# Substitutions in a nanobody against ribosomal protein bL21

The target is large ribosomal subunit protein bL21 from the Terrabacteria group: MYAIIATGGKQYKVSEGDVIKVEKLGVEAGSAYTFDQVLVVGGEETKVGDPVVAGATVEASVVEDGKDKKVIVYKYKRKTGYHKKQGHRQPYTKVKIEKINA

The starting nanobody, numbered sequentially rather than by an antibody scheme, is: EVQLVESGGGLVQPGGSLRLSCAASRFISSFEIMYWVRQAPGKGLEWVSEINKKGDTTKYPDSVKGRFTISRDNAKNTLYLQMNSLRPEDTAVYYCAAEKYLDEYDYFTSAFYRGQGTLVTVSS

Predicted structure:
Amino acid sequence: MYAIIATGGKQYKVSEGDVIKVEKLGVEAGSAYTFDQVLVVGGEETKVGDPVVAGATVEASVVEDGKDKKVIVYKYKRKTGYHKKQGHRQPYTKVKIEKINA
Amino acid sequence: EVQLVESGGGLVQPGGSLRLSCAASRFISSFEIMYWVRQAPGKGLEWVSEINKKGDTTKYPDSVKGRFTISRDNAKNTLYLQMNSLRPEDTAVYYCAAEKYLDEYDYFTSAFYRGQGTLVTVSS
């Protein structure tokens, strides 16, 4: 069973036990966190939200906050062959997916 | 950005057939799962079919099993829903939907897309 969650302007496909990096949540390490923007719950049968699956949640525990490696923005330049630019380290929250409540 | 455009909806009599198409602005071969979902008037969204990337695994709820067939033609960049033995309760707006991974490094960063829908009316 998996879920697609939306948080921080991004979407993530997750299963119980996964450890993922999401956009910064602003919560302390060790905290429980609940994602309530569940777009899809996949399994033997699929539930698709409009836009969210009513009553579905994903429970997680916060592992850490951090910043990712340098990120190079390639918009407008993908058509012209962008070869170099200074980027920003992206803040993130690492979470462990504990339970999918469908 | 990814756009999904459904077509093939219309008015059909009970017992009739329709074939819905979904064209994508990106290659559908990149989509891990594609879906058909529907919304009947005044009802919530109902999942009616899904197909995996290879096209060799399909799933249906009991309400449409044996009457509806999902298929994908990656060369034509099109998802299909063949609907046979249509009933008045099949009247709905039918939506194409898809998901794919956005980042191969993580397997978690994903995107889910849904089209604007095509109306199917089953009535005498």
């Amino acid at each position: 069973m998996y879920a697609i969650i939306a948080t921080g302007g991004k979407q993530y496909k997750v299963s119980e036990g996964d450890v993922i990096k999401v956009e910064k949540l602003g919560v302390e390490a060790g905290s429980a966190y609940t994602f309530d923007q569940v777009l899809v719950v996949g399994g033997e049968e699929t539930k698709v939200g409009d836009p969210v699956v009513a009553g579905a949640t994903v429970e997680a525990s916060v592992v850490e906050d951090g910043k990712d490696k340098k990120v190079i923005v390639y918009k407008y330049k993908r058509k012209t062959g962008y070869h170099k630019k200074q980027g920003h380290r992206q803040p993130y929250t690492k979470v462990k997916i504990e339970k999918i409540n469908a | 950005e990814v756009q999904l455009v459904e077509s093939g909806g219309g008015l059909v009599q009970p017992g009739g057939s329709l074939r819905l198409s979904c064209a994508a602005s990106r290659f559908i071969s990149s989509f891990e799962i594609m879906y058909w979902v529907r919304q009947a008037p005044g009802k919530g969204l109902e999942w009616v079919s899904e197909i995996n990337k290879k096209g060799d695994t399909t799933k249906y709820p009991d309400s449409v099993k044996g009457r509806f067939t999902i298929s994908r033609d990656n060369a034509k960049n099109t998802l299909y829903l063949q609907m046979n033995s249509l009933r008045p309760e099949d009247t709905a707006v039918y939506y194409c939907a898809a998901e794919k991974y956005l980042d191969e490094y993580d397997y978690f960063t994903s995107a889910f897309y849904r089209g604007q829908g095509t109306l199917v009316t089953v009535s005498s």

All structures and outcomes here are computed predictions, not laboratory measurements.

## F112→E

Binder F112, in CDR3, rests against target V40 and V48, and its backbone hydrogen-bonds to Q11. The F112→E mutant shows reduced predicted binding, so phenylalanine stays. The mutant cannot be placed reliably on the target, but a carboxylate probably suits these valines poorly.

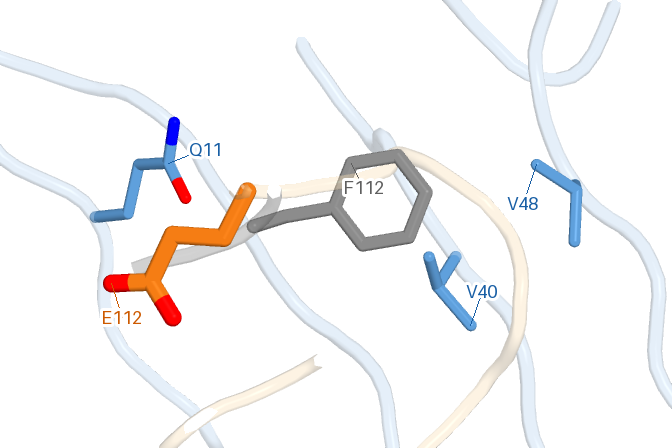
F112→E is overlaid on the earlier design's pose, with the old side chain gray, the new one orange and target Q11, V40 and V48 blue. Only one of the repeated predictions is pictured each time, with dashes for its possible hydrogen bonds; a bond that most other predictions lack is treated as absent in the text.

## S110→V

Binder S110 makes a backbone-to-backbone hydrogen bond with target Q11. S110→V is predicted to bind far more tightly than the best design so far and is carried forward. Valine keeps that bond and adds contact with target I4, Q11, Y12 and K13. Its branched, nonpolar side chain likely buries more surface while favoring the extended backbone needed to pair with a strand.

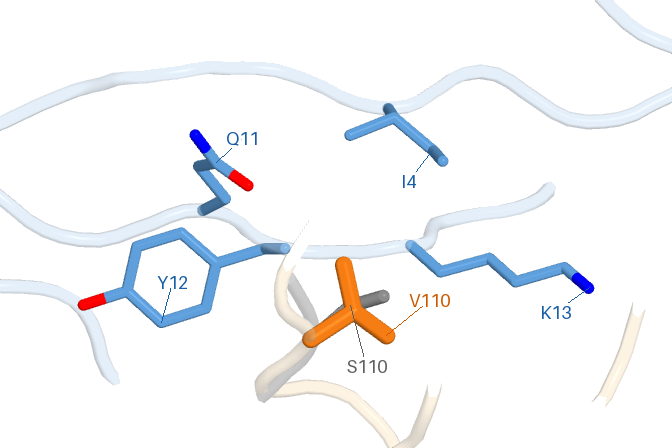
S110→V is shown with target I4, Q11, Y12 and K13.

## K59→I

In CDR2, binder K59 hydrogen-bonds to the backbone of G43 in a target loop. With K59→I in place, modelled binding is much weaker, so lysine stays. Isoleucine only grazes target G43 and E44, and its inability to donate a side-chain hydrogen bond is the likely cost.

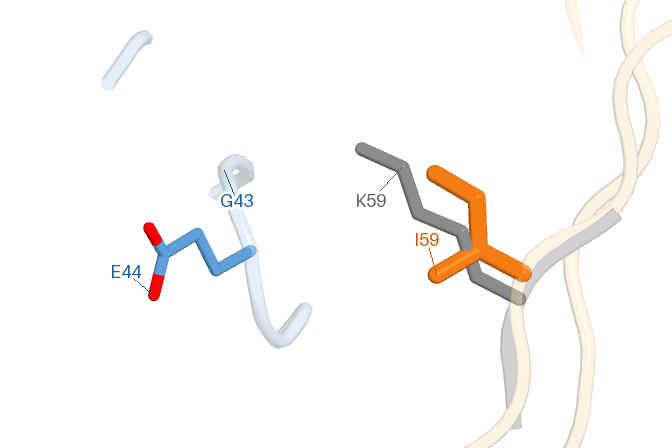
K59→I is shown with target G43 and E44.

## F108→M

Binder F108, in CDR3, pairs its backbone with that of target K13 and lies against D18 and I20. The F108→M mutant shows reduced computed binding and is dropped. Methionine keeps the backbone bond and I20 but loses D18, suggesting that a ring covers this patch better than a flexible chain.

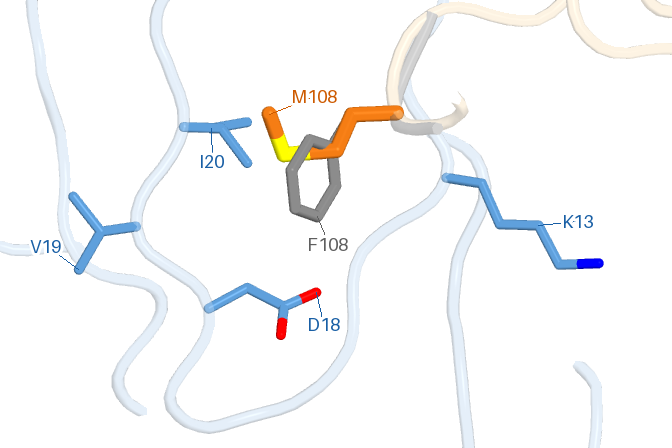
F108→M is shown with target K13, D18, V19 and I20.

## Y35→F and K59→F

Binder Y35, in CDR1, hydrogen-bonds to target Y2, as binder K59 does to the target's G43 backbone. Together, Y35→F and K59→F are predicted to bind far more loosely, and neither is kept. F35 touches target T46, F59 finds no lasting partner, and both hydrogen bonds disappear. Their loss probably matters, though the cost cannot be divided between the substitutions.

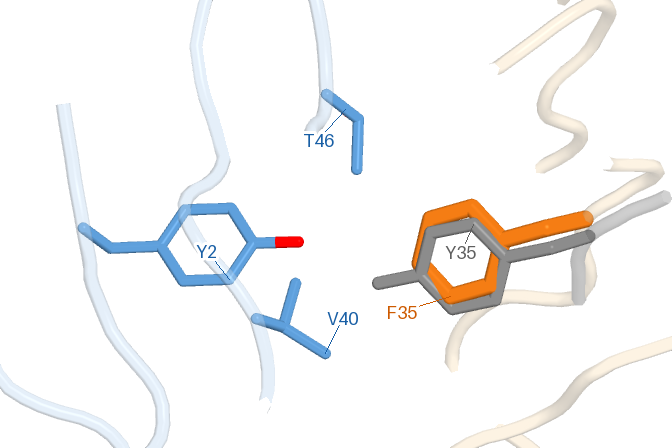
Y35→F is shown with target Y2, V40 and T46.

## F108→H

Binder F108 still covers target D18 and I20 beside its backbone bond to K13. With F108→H in place, predicted binding is stronger, making this the best design so far. Histidine preserves those contacts and adds a hydrogen bond to the target's K13 backbone, so a ring with polar atoms seems to suit this partly polar patch.

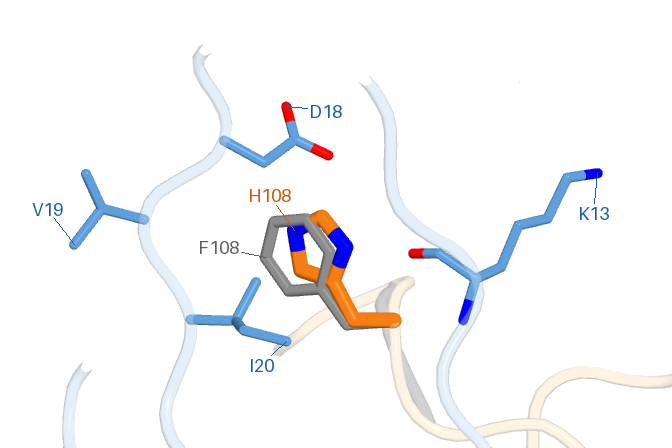
F108→H is shown with target K13, D18, V19 and I20.

## A111→L

Binder A111, in CDR3, only brushes target Q11. The A111→L mutant shows reduced modelled binding, so alanine stays. Leucine engages Q11 no better, while neighboring binder F112 loses target V48. The extra bulk may disturb the loop without contributing anything itself.

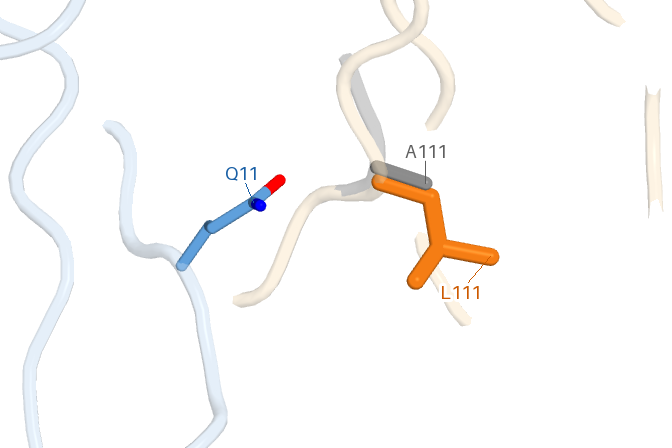
A111→L is shown with target Q11.

## T109→Y

Binder T109, in CDR3, makes glancing contact with target Q11 and Y12. T109→Y is predicted to tighten binding and is carried forward. Tyrosine lies against target K10, and binder H108 gains a hydrogen bond to target D18. Either covering the lysine's hydrocarbon stem or seating the histidine better could explain the gain.

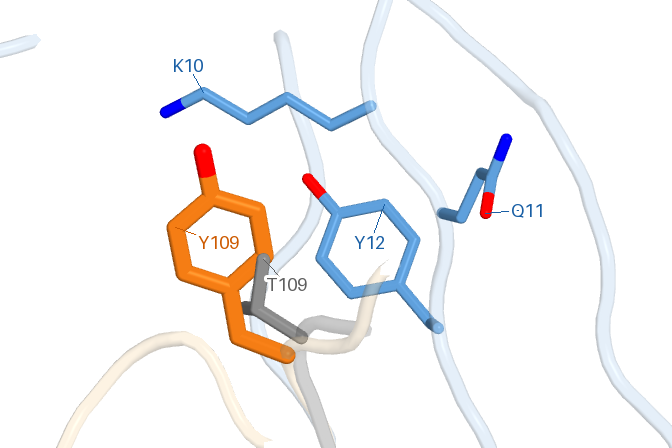
T109→Y is shown with target K10, Q11 and Y12.

## V110→N and F112→Y

Binder V110 contacts target I4 and Q11 through K13, while binder F112 covers target V40 and V48. With V110→N and F112→Y in place, computed binding is far weaker, and both are dropped. Y112 keeps the phenylalanine's contacts, but N110 loses packing against target Q11 and K13, and binder Y35 loses target Y2 and T46. Added polarity on nonpolar surfaces may be responsible, although neither substitution is tested alone.

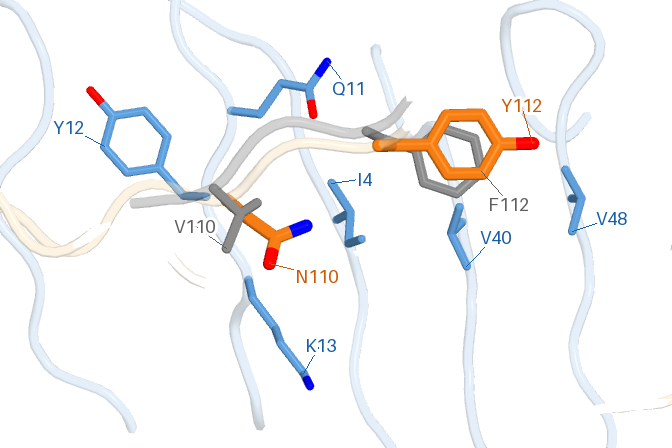
V110→N and F112→Y are shown with target I4, Q11, Y12, K13, V40 and V48.

## F112→W

Binder F112 sits on target V40 and V48, with its backbone bonded to Q11. The F112→W mutant shows reduced predicted binding and is set aside. Tryptophan has the same partners, so the contacts do not explain the result; the larger ring may simply fit less comfortably.

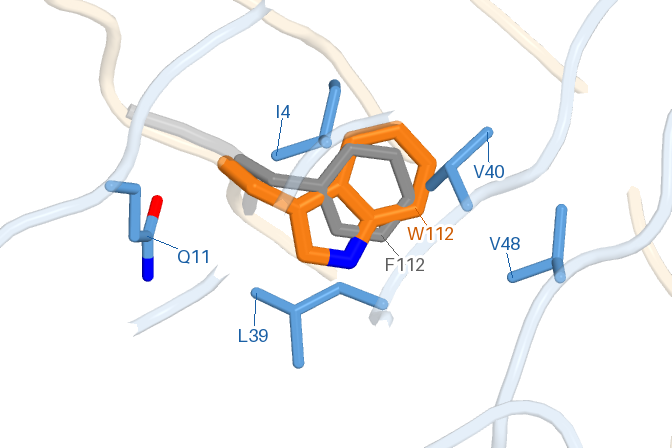
F112→W is shown with target I4, Q11, L39, V40 and V48.

## Y109→M

Binder Y109 leans on target K10. Y109→M is expected to bind more loosely than the best design so far and is not kept. Methionine reaches both K10 and Y12 on the target, so lost partners are not the explanation. Perhaps the rigid ring costs less to hold in place.

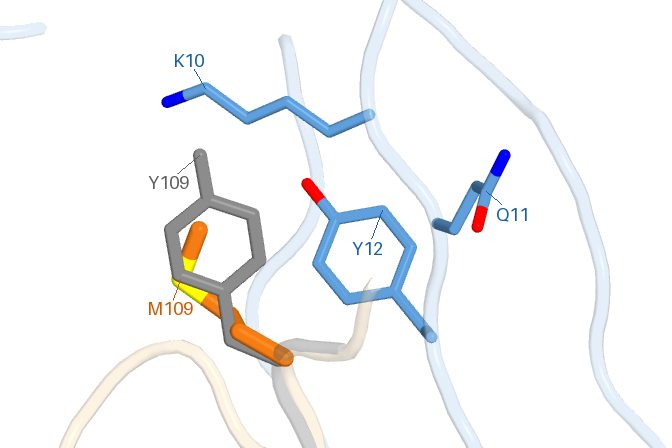
Y109→M is shown with target K10, Q11 and Y12.

## E104→Q

Binder E104, in CDR3, has no persistent contact with the target. With E104→Q in place, predicted binding is about the same, and glutamate stays. Glutamine is equally unengaged, suggesting that this charge contributes little.

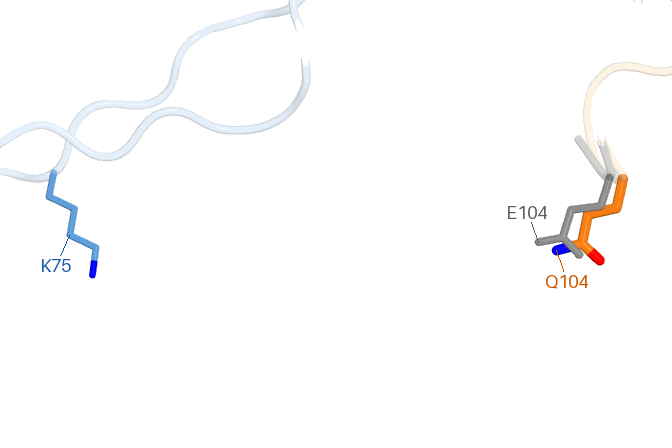
E104→Q is shown with target K75.

## E99→W and Y109→A

Binder E99, in CDR3, touches target I4 and K13 and forms a salt bridge with the latter, while binder Y109 touches target K10. The mutant carrying E99→W and Y109→A shows improved predicted binding and becomes the best design so far.

W99 lies against I4 and K13 without the salt bridge, and A109 only skims target Q11 and Y12. Nearby, binder F112 trades target V48 for L39, binder H108 loses its hydrogen bond to target D18, and binder V110 loses target K13. Burial of the broad indole may outweigh these losses, but the gain can only be assigned to the pair.

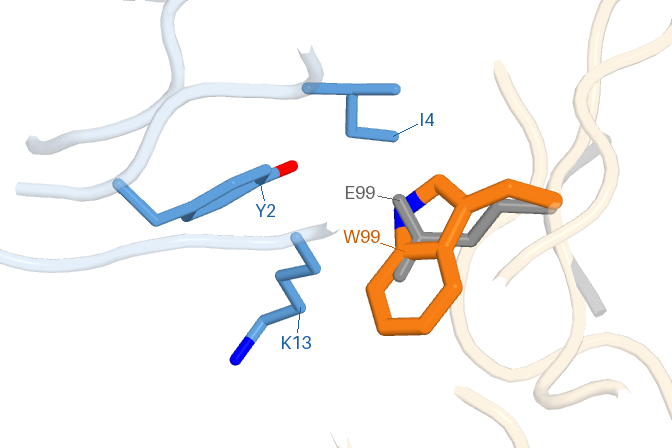
E99→W is shown with target Y2, I4 and K13.

## W99→I and H108→M

Binder W99 covers target I4 and K13, while binder H108 bonds to the target's K13 backbone and touches D18 and I20. W99→I with H108→M is predicted to bind far more loosely, so both rings stay. I99 retains only I4, and M108 keeps just the backbone pairing and I20. Reduced coverage around target K13 is a plausible cause, consistent with the earlier F108→M, though each substitution's share is unknown.

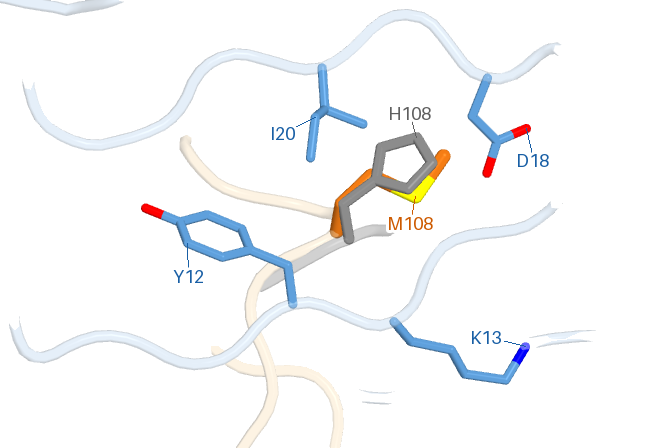
H108→M is shown with target Y12, K13, D18 and I20.

## E104→Y and Y105→D

Neither E104 nor Y105 in the binder's CDR3 stays in contact with the target. With E104→Y and Y105→D in place, modelled binding is essentially unchanged, and the pair is not adopted. The new side chains also find no regular partner, which probably explains the tolerance.

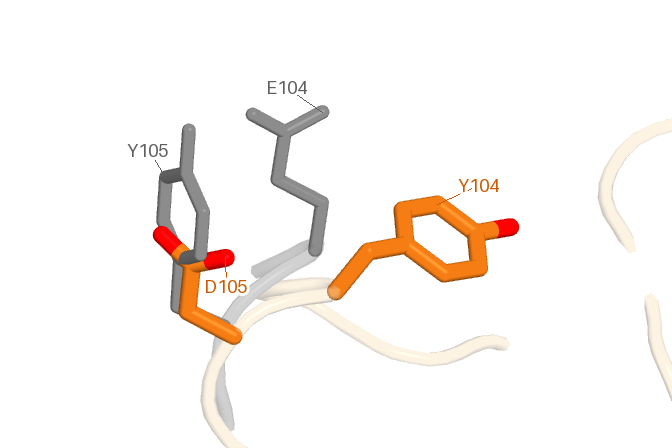
E104→Y and Y105→D are shown with no target residue near enough to draw.

## Y101→Q

Binder Y101, in CDR3, rests against target K13. The Y101→Q mutant shows about the same predicted binding, and tyrosine stays. Glutamine loses that contact, while binder V110 and F112 regain target K13 and V48, respectively. Either these shifts compensate or the tyrosine adds little.

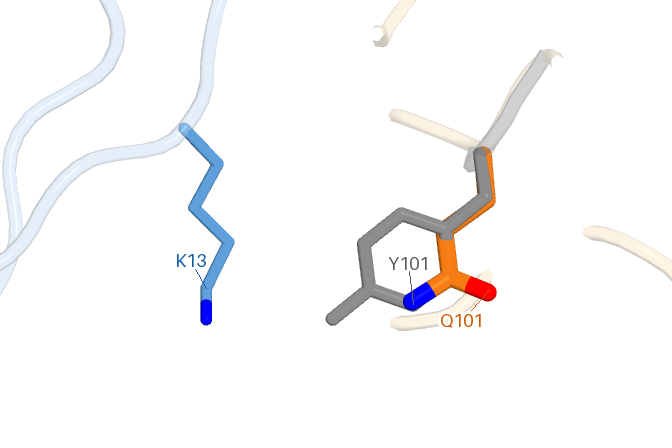
Y101→Q is shown with target K13.

## What bL21 wants from a binder

The best design overall carries E99→W, F108→H, T109→A and S110→V. Its interface is confidently modelled, and its predicted binding is far stronger than that of the starting nanobody.

Its sequence is: EVQLVESGGGLVQPGGSLRLSCAASRFISSFEIMYWVRQAPGKGLEWVSEINKKGDTTKYPDSVKGRFTISRDNAKNTLYLQMNSLRPEDTAVYYCAAWKYLDEYDYHAVAFYRGQGTLVTVSS

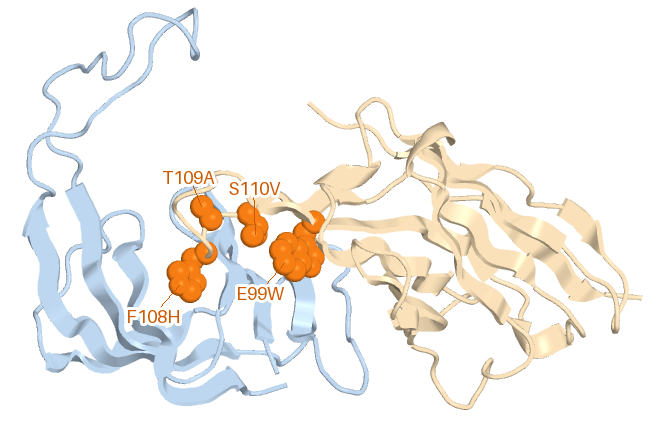
The final complex shows the target in pale blue and the binder in pale orange, with side chains that differ from the start as orange spheres.

The predictions favor a CDR3 whose backbone, at binder positions 108, 110 and 112, hydrogen-bonds along the target strand from Q11 to K13. They prefer a hydrogen-bonding ring at 108, a compact nonpolar valine at 110, a small residue at 111 and phenylalanine at 112. Tyrosine is the best residue tried at 109 alongside E99, but W99 with A109 does better still.

Against the target's G43 to D50 loop, the predictions favor keeping binder K59 as a hydrogen-bond donor. Binder Y35, V37, L45, W47 and E50 also meet this loop, and binder R114 forms a salt bridge with target D50, though none of these is tested alone.

The predictions disfavor a nonpolar residue at binder position 59, methionine in place of the rings at 108 or 109, leucine at 111, glutamate or tryptophan at 112, and added polarity at 110 and 112 together. The substitutions tried at 101, 104 and 105 make little predicted difference.